# A nanobody against the bacterial plasmid stabilization system protein

Target, plasmid stabilization system protein: MVIYRTDDFLHDVEKLPTEAKRLLKKQEAIFIKSWLDPRLHVKKLKGFEGVYSIRITRRYRVLFYFRAKDAVFFAVGHRKEIYKRK

Starting nanobody, numbered sequentially along the chain: QVQLVESGGGLAKPGGSLRLSCVATGTILSLYIVGWYRQAPGKDRELVAEIAPEDFANYADSVKGRFTISRDDAKNAVYLQMSDLKSEDTAVYYCNIIQTEYRGGVLTSYRYWGQGTRVTVSS

The two are predicted to dock like this:
């Protein structure tokens, strides 16, 4: 499984605190091995079928969906704000 | 290329059973919400059953207790076991996945459909 990162996702990553960027890398490694690993805290995004979130830290989330055999990460940000964007 | 191929349709008597299969290539069905829909002549497609990656299944009220959806990850397949068939179950049955796309800052979702398999229930 490959993680594809959209331009919007990469832009969001630039805004993250340094520690959140480091923990993002850790969570990406877990995700590639098993996307339903309990440490990711995968949840469905209400109102959007086929869209999921994973936990990076207590405050930060990644949004993603699947395409063919791979994952597409399209947003990362604070849990209070990220769900309002979609 | 993603392809979904349904099979297992045919003729059944009322009270009979059929098992529909949906086999995929170019994708991994266990990553998706996989659904069975049906369309009777002159009617819209309607949900019959669906199964999520976490193996939660949902059923239309009209088929609860009679139909069972299941997944076989090794075969990359999803099944619909139909029991206690009724004339109202006569339809073309379609397998589908929900495909999501993020383009220009906007999420859109659509269903990618197979070709369908015909089920006829008659005396």
């Amino acid at each position: 499984m490959v993680i594809y990162r959209t331009d919007d996702f990469l832009h969001d990553v630039e805004k993250l605190p340094t520690e959140a960027k480091r923990l993002l890398k850790k969570q990406e490694a877990i995700f590639i091995k098993s996307w339903l690993d309990p440490r990711l805290h995968v949840k469905k995004l209400k109102g959007f079928e086929g869209v999921y979130s994973i936990r990076i830290t207590r405050r930060y989330r990644v949004l993603f969906y699947f395409r063919a055999k791979d994952a597409v990460f399209f947003a990362v940000g604070h849990r209070k704000e990220i769900y309002k964007r979609k | 290329q993603v392809q979904l191929v349904e099979s297992g349709g045919g003729l059944a008597k009322p009270g009979g059973s059929l098992r529909l299969s949906c086999v995929a290539t170019g994708t991994i069905l266990s990553l998706y919400i996989v659904g069975w829909y049906r369309q009777a002549p002159g009617k819209d497609r309607e949900l019959v059953a669906e199964i999520a990656p976490e193996d939660f299944a949902n059923y239309a009220d009209s088929v609860k207790g009679r139909f069972t959806i299941s997944r076989d990850d090794a075969k990359n397949a999803v099944y619909l076991q139909m029991s206690d068939l009724k004339s109202e179950d006569t339809a073309v049955y379609y397998c589908n996945i929900i495909q999501t796309e993020y383009r220009g800052g906007v999420l859109t979702s659509y269903r990618y459909w197979g070709q369908g398999t015909r089920v006829t229930v008659s005396s």

Structures and binding outcomes alike are in silico predictions, not measurements.

## 1. Ile98Leu and Gly105Leu

In the Ile98Leu/Gly105Leu variant, predicted recognition of the target is about equal to that of the starting nanobody, our first reference. Both sites lie in CDR3. Leu98 rests against target Glu49 as isoleucine does, and Leu105 fills out a glancing contact with target Asp8. A little packing appears elsewhere, but binder Ser109 loses its hydrogen bond to the Glu49 backbone, so gains and losses may cancel. Neither substitution is kept.

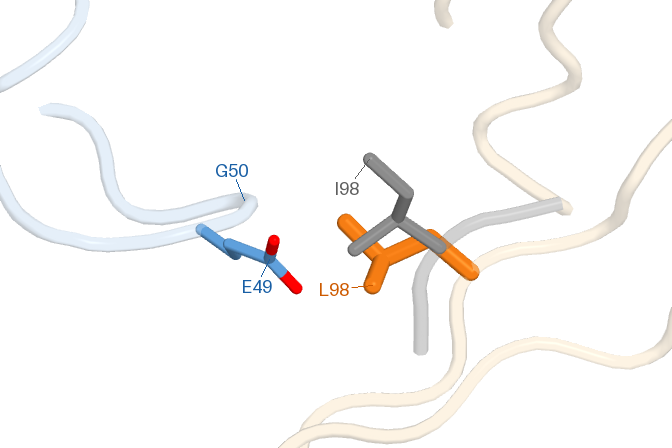
Ile98Leu beside target Glu49 and Gly50, with the old side chain gray, the new one orange and target residues blue. Throughout, dashed lines are the polar contacts of just the one model drawn; the text goes by what most predictions agree on, which may be fewer bonds.

## 2. Leu31Ile

The Leu31Ile variant's affinity is estimated to be lower than that of the reference. In CDR1, Leu31 lies against target Met1, Trp35, Phe66 and Lys69, whereas isoleucine reaches only Lys69. The two side chains are the same size, so shape is the likely issue: branching next to the backbone seems to suit this largely hydrophobic patch less well.

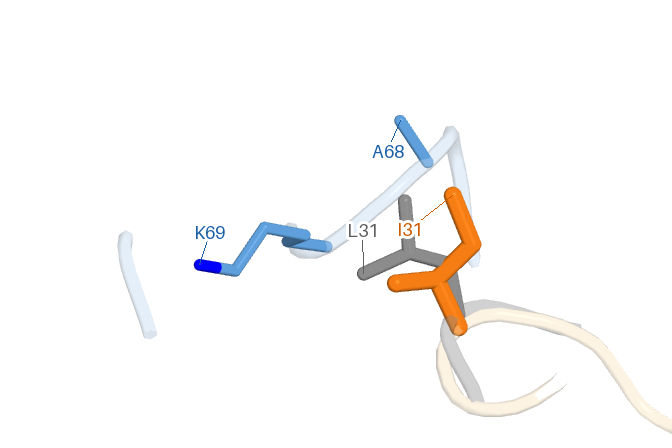
Leu31Ile near target Ala68 and Lys69, with the old binder laid onto the new pose.

## 3. Thr27Glu and Ile98Arg

Binding is evaluated for Thr27Glu with Ile98Arg, which together are predicted to hurt it. In CDR1, Thr27 touches target Ala68 and hydrogen-bonds to its backbone, and glutamate does neither. Arg98 still meets target Glu49 but brings a positive charge close to target Lys44, and binder Ser109 again loses its hydrogen bond. Either substitution could be responsible.

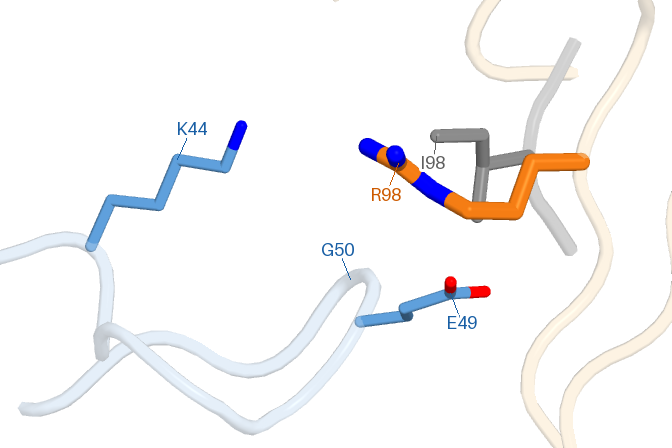
Ile98Arg with target Lys44, Glu49 and Gly50.

## 4. Leu31Ile and Ile98Pro

In the Leu31Ile/Ile98Pro variant, predicted recognition is far poorer than in the reference. The complex cannot be modelled reliably, so there are no new contacts to read. Leu31Ile is already unfavorable alone, and proline, which restricts the backbone and lacks an amide hydrogen, may compound that by distorting the base of CDR3.

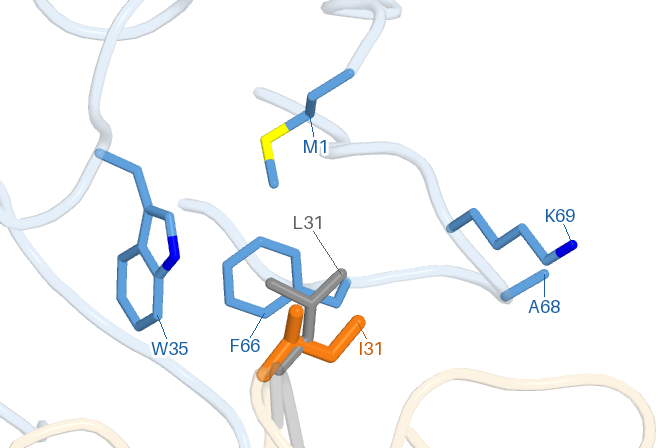
Leu31Ile with target Met1, Trp35, Phe66, Ala68 and Lys69.

## 5. Leu31Met and Arg111His

The Leu31Met/Arg111His variant's affinity is estimated to be higher than that of the reference. Locally, that is surprising: Met31 only grazes target Ala68 and Lys69, and His111 in CDR3 offers target Glu49 a hydrogen bond in place of arginine's salt bridge. Binder Ile98 also leaves Glu49.

The gains are in CDR2, where Glu50 hydrogen-bonds to target Tyr52, Phe56 leans on that same tyrosine, and Asn58 meets target Lys44. The pair may let the nanobody settle onto CDR2, though neither substitution can take sole credit. This variant becomes the reference.

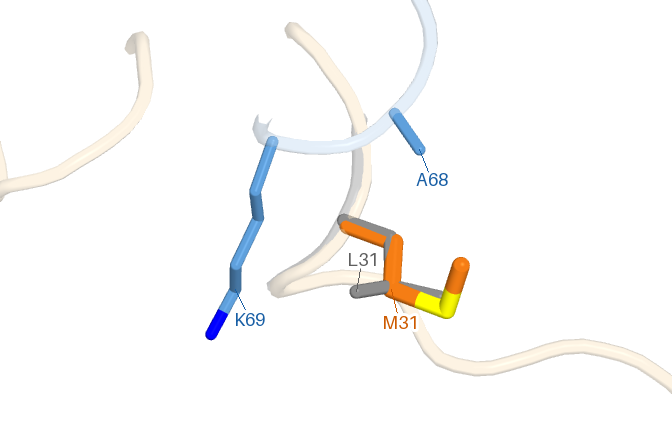
Leu31Met near target Ala68 and Lys69, with the old binder laid onto the new pose.

## 6. Ile33Ala

Ile33Ala is predicted to hurt binding severely. Ile33 in CDR1 sits against the rings of target Tyr52 and Phe66, while alanine scarcely reaches Tyr52. Binder Glu50 also loses target Lys44 and Tyr52, and binder Ala52 loses target Trp35. The isoleucine's bulk probably both covers the aromatic surface and helps keep CDR2 seated.

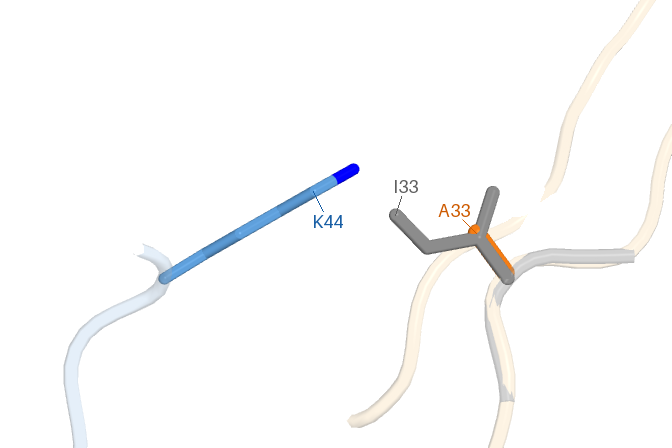
Ile33Ala and target Lys44, with the old binder laid onto the new pose.

## 7. Ser30Glu

In the Ser30Glu variant, predicted recognition is on a par with the reference. Ser30 in CDR1 only brushes target Lys69, and glutamate forms no lasting contact despite the complementary charge. Binder Pro53 loses its backbone hydrogen bond to target Trp35 at no evident cost. Serine stays.

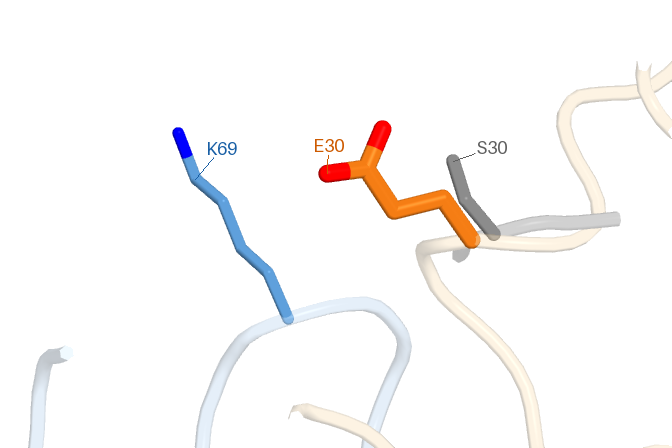
Ser30Glu near target Lys69.

## 8. Val106Ala

The Val106Ala variant's affinity is estimated to be close to that of the reference. Either side chain at this CDR3 position merely skims target Lys86, so trimming it presumably sacrifices little. Binder Ile98 regains target Glu49 without apparent benefit, and the substitution is not kept.

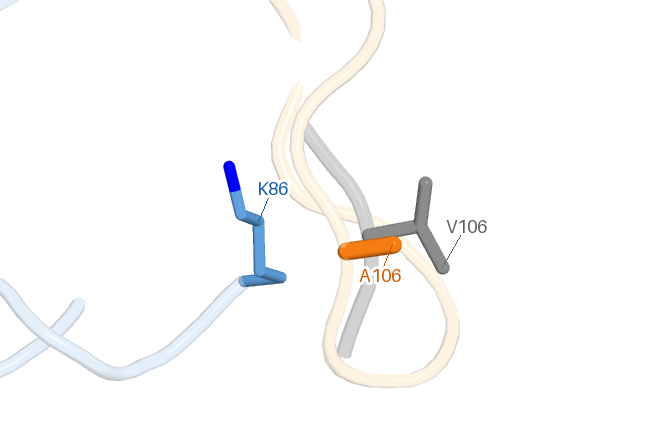
Val106Ala near target Lys86.

## 9. Thr100Lys and Tyr102Phe

Evaluated together, Thr100Lys and Tyr102Phe weaken predicted binding. In CDR3, Lys100 preserves the hydrogen bond to the target's Glu49 backbone and adds packing. Phe102 keeps the ring's place among target Thr6, Asp8, Tyr65 and Phe74, but lacks the hydroxyl that bonds to Asp8. Binder Leu107 also leaves target Phe48 and Val51 for Tyr65, and binder Ser109 loses its hydrogen bond. The missing hydroxyl and crowding by lysine are both plausible causes.

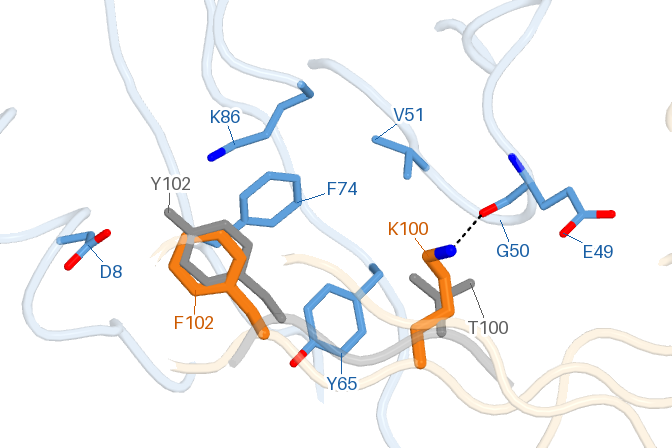
Thr100Lys and Tyr102Phe with target residues including Asp8, Glu49, Tyr65 and Phe74.

## 10. Ala52Ile

In the Ala52Ile variant, modelled recognition is much poorer than in the reference. Ala52 in CDR2 tucks against target Trp35, whereas isoleucine meets target Lys44 instead. Binder Glu50 loses Lys44, and both it and binder Ile33 lose target Tyr52. This suggests a close fit with room for a methyl group but not a bulky branch.

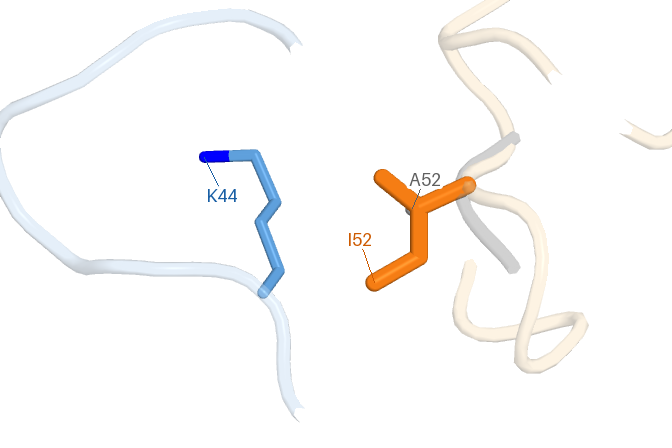
Ala52Ile and target Lys44, with the old binder laid onto the new pose.

## 11. Thr100Ser

The Thr100Ser variant's estimated affinity falls below that of the reference. Serine still touches target Tyr65 but, despite keeping a hydroxyl, loses the hydrogen bond to the target's Glu49 backbone. Binder Ser109 also stops packing against Glu49. Threonine's methyl group may be what holds the hydroxyl in a useful orientation.

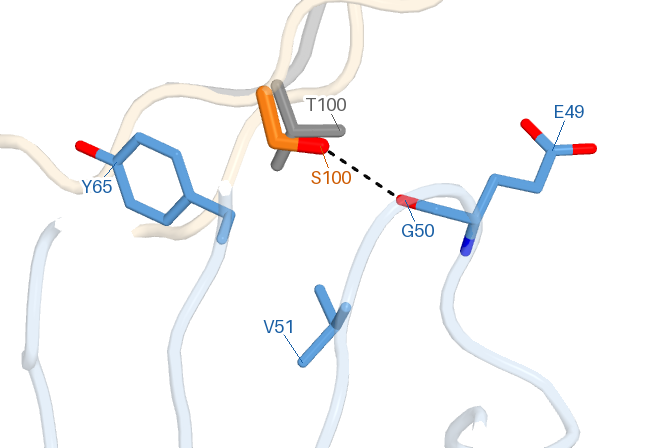
Thr100Ser with target Glu49, Gly50, Val51 and Tyr65.

## 12. Ser30Gly

Ser30Gly is predicted neither to help nor to hurt binding. Removing the side chain costs only the faint touch on target Lys69. Taken with Ser30Glu, this suggests that the serine contributes little, and the reference is unchanged.

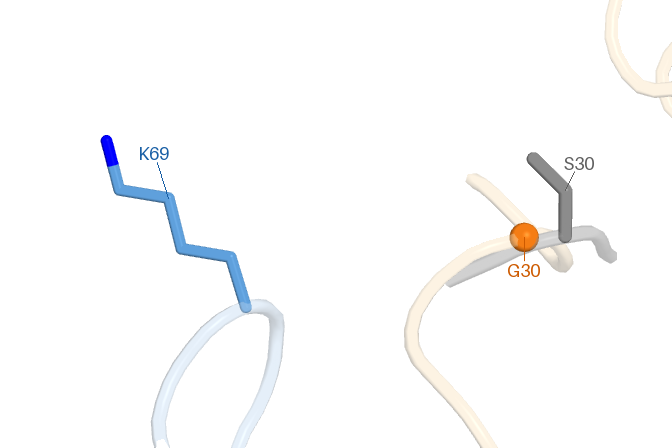
Ser30Gly near target Lys69.

## 13. Glu50Ser and Gly105Phe

In the Glu50Ser/Gly105Phe variant, predicted recognition is far poorer than in the reference. No trustworthy pose emerges, so any explanation is tentative. Serine is probably too short to replace the glutamate's contacts with target Lys44 and Tyr52. Phenylalanine could also crowd the CDR3 loop near target Asp8 and Lys86, although leucine is tolerated there in the first variant.

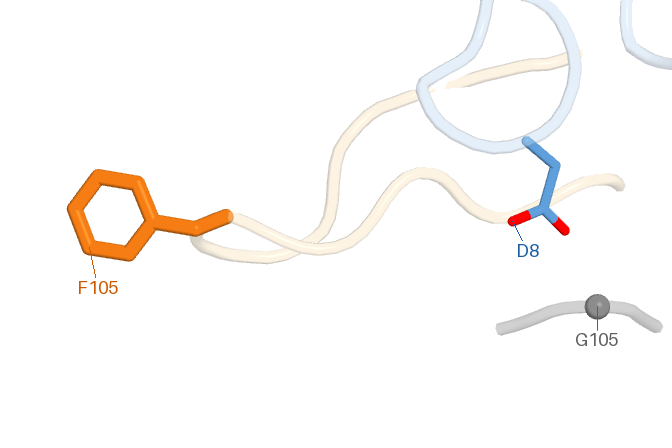
Gly105Phe near target Asp8, with the variant laid onto the earlier design's pose.

## 14. Ser30Arg and His111Asp

The Ser30Arg/His111Asp variant's affinity is estimated to be far lower than that of the reference. Neither new side chain holds a contact, and the histidine's hydrogen bond to target Glu49 is gone. The nanobody shifts, its Glu50 losing target Lys44 and Tyr52 and its Asn58 losing Lys44. Repulsion could act at either site, between Asp111 and target Glu49 or between Arg30 and target Lys69. The earlier tolerance at position 30 points toward the aspartate without proving it.

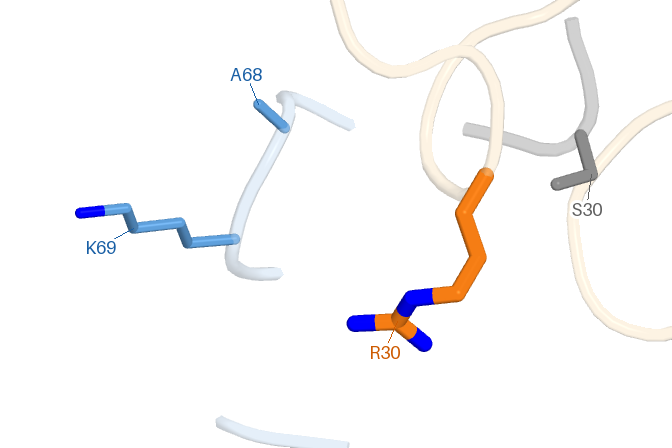
Ser30Arg near target Ala68 and Lys69.

## 15. Glu50Tyr and Glu54Phe

Binding is evaluated for Glu50Tyr with Glu54Phe, a CDR2 pair predicted to hurt it badly. Tyr50 keeps none of the glutamate's hold on target Lys44 and Tyr52, and Phe54 trades target Trp35 for Leu36 and Val42. The pose moves, with CDR1 gaining contacts while binder Ala52, Pro53 and Phe56 lose theirs to Trp35. Extra aromatic surface seems a poor exchange for the existing CDR2 fit.

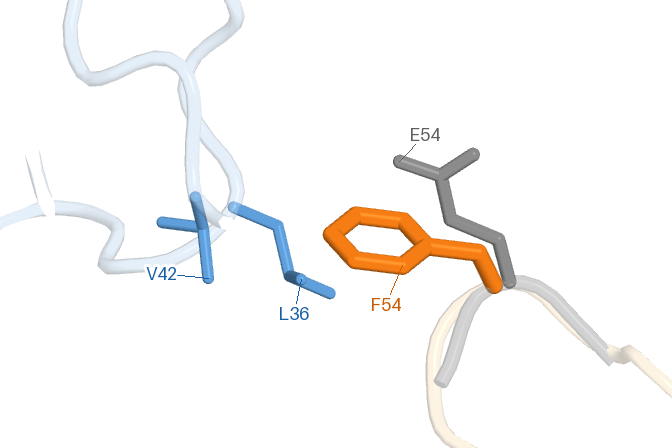
Glu54Phe near target Leu36 and Val42, with the old binder laid onto the new pose.

## 16. Ser109Tyr

In the Ser109Tyr variant, predicted recognition is improved over the reference. This CDR3 serine both touches target Glu49 and hydrogen-bonds to its backbone. Tyrosine keeps only the packing in this model, while binder Ile98 returns to Glu49. The broad ring may cover the glutamate's aliphatic stem better. The substitution is carried into the new reference.

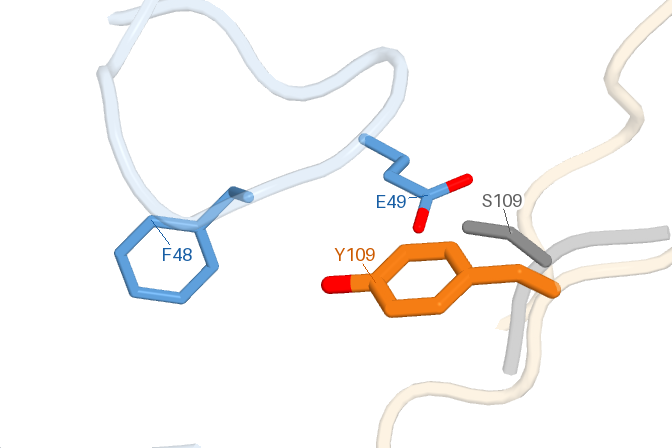
Ser109Tyr with target Phe48 and Glu49.

## 17. Ile98Leu

The Ile98Leu variant's estimated affinity exceeds that of the reference, which it now replaces. Both isomers lie against target Glu49, and the only other change is that binder Ile33 loses target Gly50, so the contacts do not explain the gain. The same substitution brings no benefit in the first variant, but there it comes with Gly105Leu and a different background.

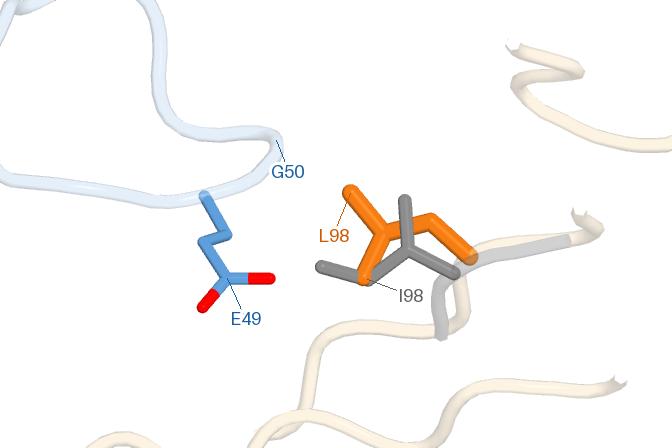
Ile98Leu with target Glu49 and Gly50.

## 18. Ala57Thr

Ala57Thr is predicted to weaken binding sharply. Neither residue at this CDR2 position has a stable contact with the target, yet the nanobody moves. Parts of CDR1 gain contacts, while binder Ile33 leaves target Tyr52 and binder Glu50 loses its packing and salt bridge with target Lys44. The effect is presumably indirect, perhaps because a branched side chain alters the shape of CDR2.

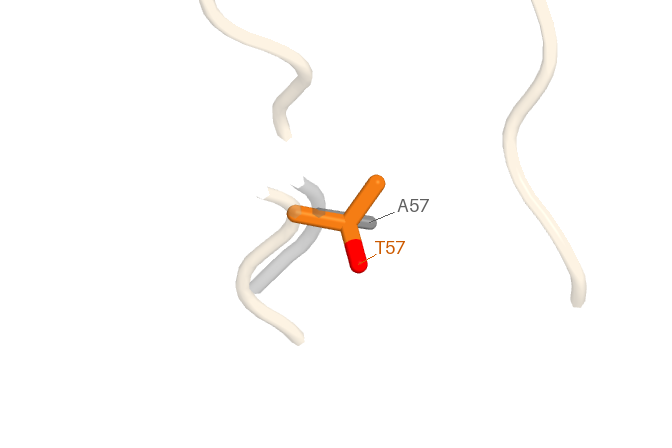
Ala57Thr, with the old binder laid onto the new pose and no target residue near enough to draw.

## 19. Pro53Ala

In the Pro53Ala variant, predicted recognition roughly matches the reference. Alanine preserves this CDR2 residue's backbone hydrogen bond to target Trp35 and its contact with target Phe66, and adds packing against Trp35. Binder Tyr102 and Tyr109 pick up target Lys86 and Phe48, respectively. The proline ring appears dispensable, but without a gain the substitution is not kept.

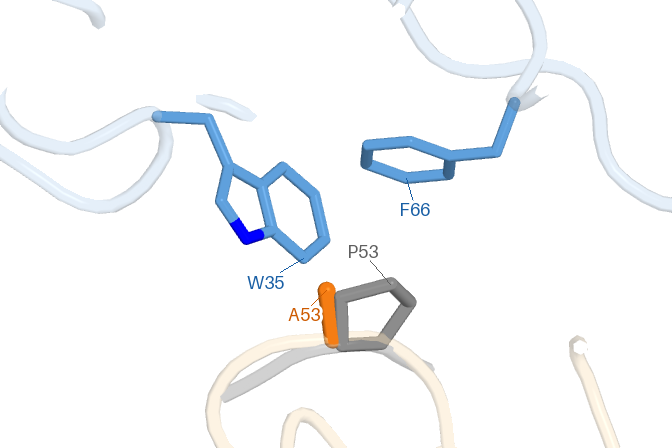
Pro53Ala with target Trp35 and Phe66.

## What the predictions favor

The best design is variant 17, carrying Leu31Met, Ile98Leu, Ser109Tyr and Arg111His. It is predicted to bind far better than the starting nanobody, and its interface is modelled with confidence.

Final sequence: QVQLVESGGGLAKPGGSLRLSCVATGTILSMYIVGWYRQAPGKDRELVAEIAPEDFANYADSVKGRFTISRDDAKNAVYLQMSDLKSEDTAVYYCNILQTEYRGGVLTYYHYWGQGTRVTVSS

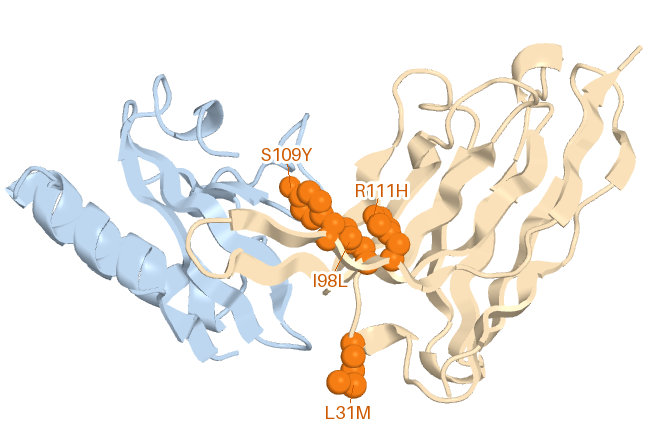
The final complex, with the target pale blue, the binder pale orange and the side chains that differ from the start as orange spheres.

In CDR3, the predictions favor surrounding target Glu49 with packing and neutral hydrogen bonds. Binder Leu98 and Tyr109 lie against it, His111 bonds to it, and in the final model both Thr100 and Tyr109 bond to its backbone. A salt bridge there appears unnecessary. Further along the loop, Tyr102 supplies a ring for target Tyr65 and Phe74 and a hydroxyl for target Asp8, while hydrophobic Leu107 covers target Phe48, Val51 and Phe74.

On the other side, target Trp35, Lys44 and Tyr52 appear to want a closely seated CDR2. The favored binder has a bulky aliphatic residue at 33, glutamate at 50 to pair with the lysine, small alanines at 52 and 57, and an aromatic ring at 56. Binder positions 30, 53 and 106 tolerate the single substitutions tried, without benefit.

The predictions argue against isoleucine at binder position 31, trimming 33 or 100, and enlarging 52 or 57. Less certainly, since these changes come in pairs, they disfavor replacing binder Glu50, putting proline at 98, and placing like charges near target Lys44 or Glu49. Above all, they favor preserving the hold of binder Glu50 on the target, which is disrupted in every large predicted loss that still yields a readable pose.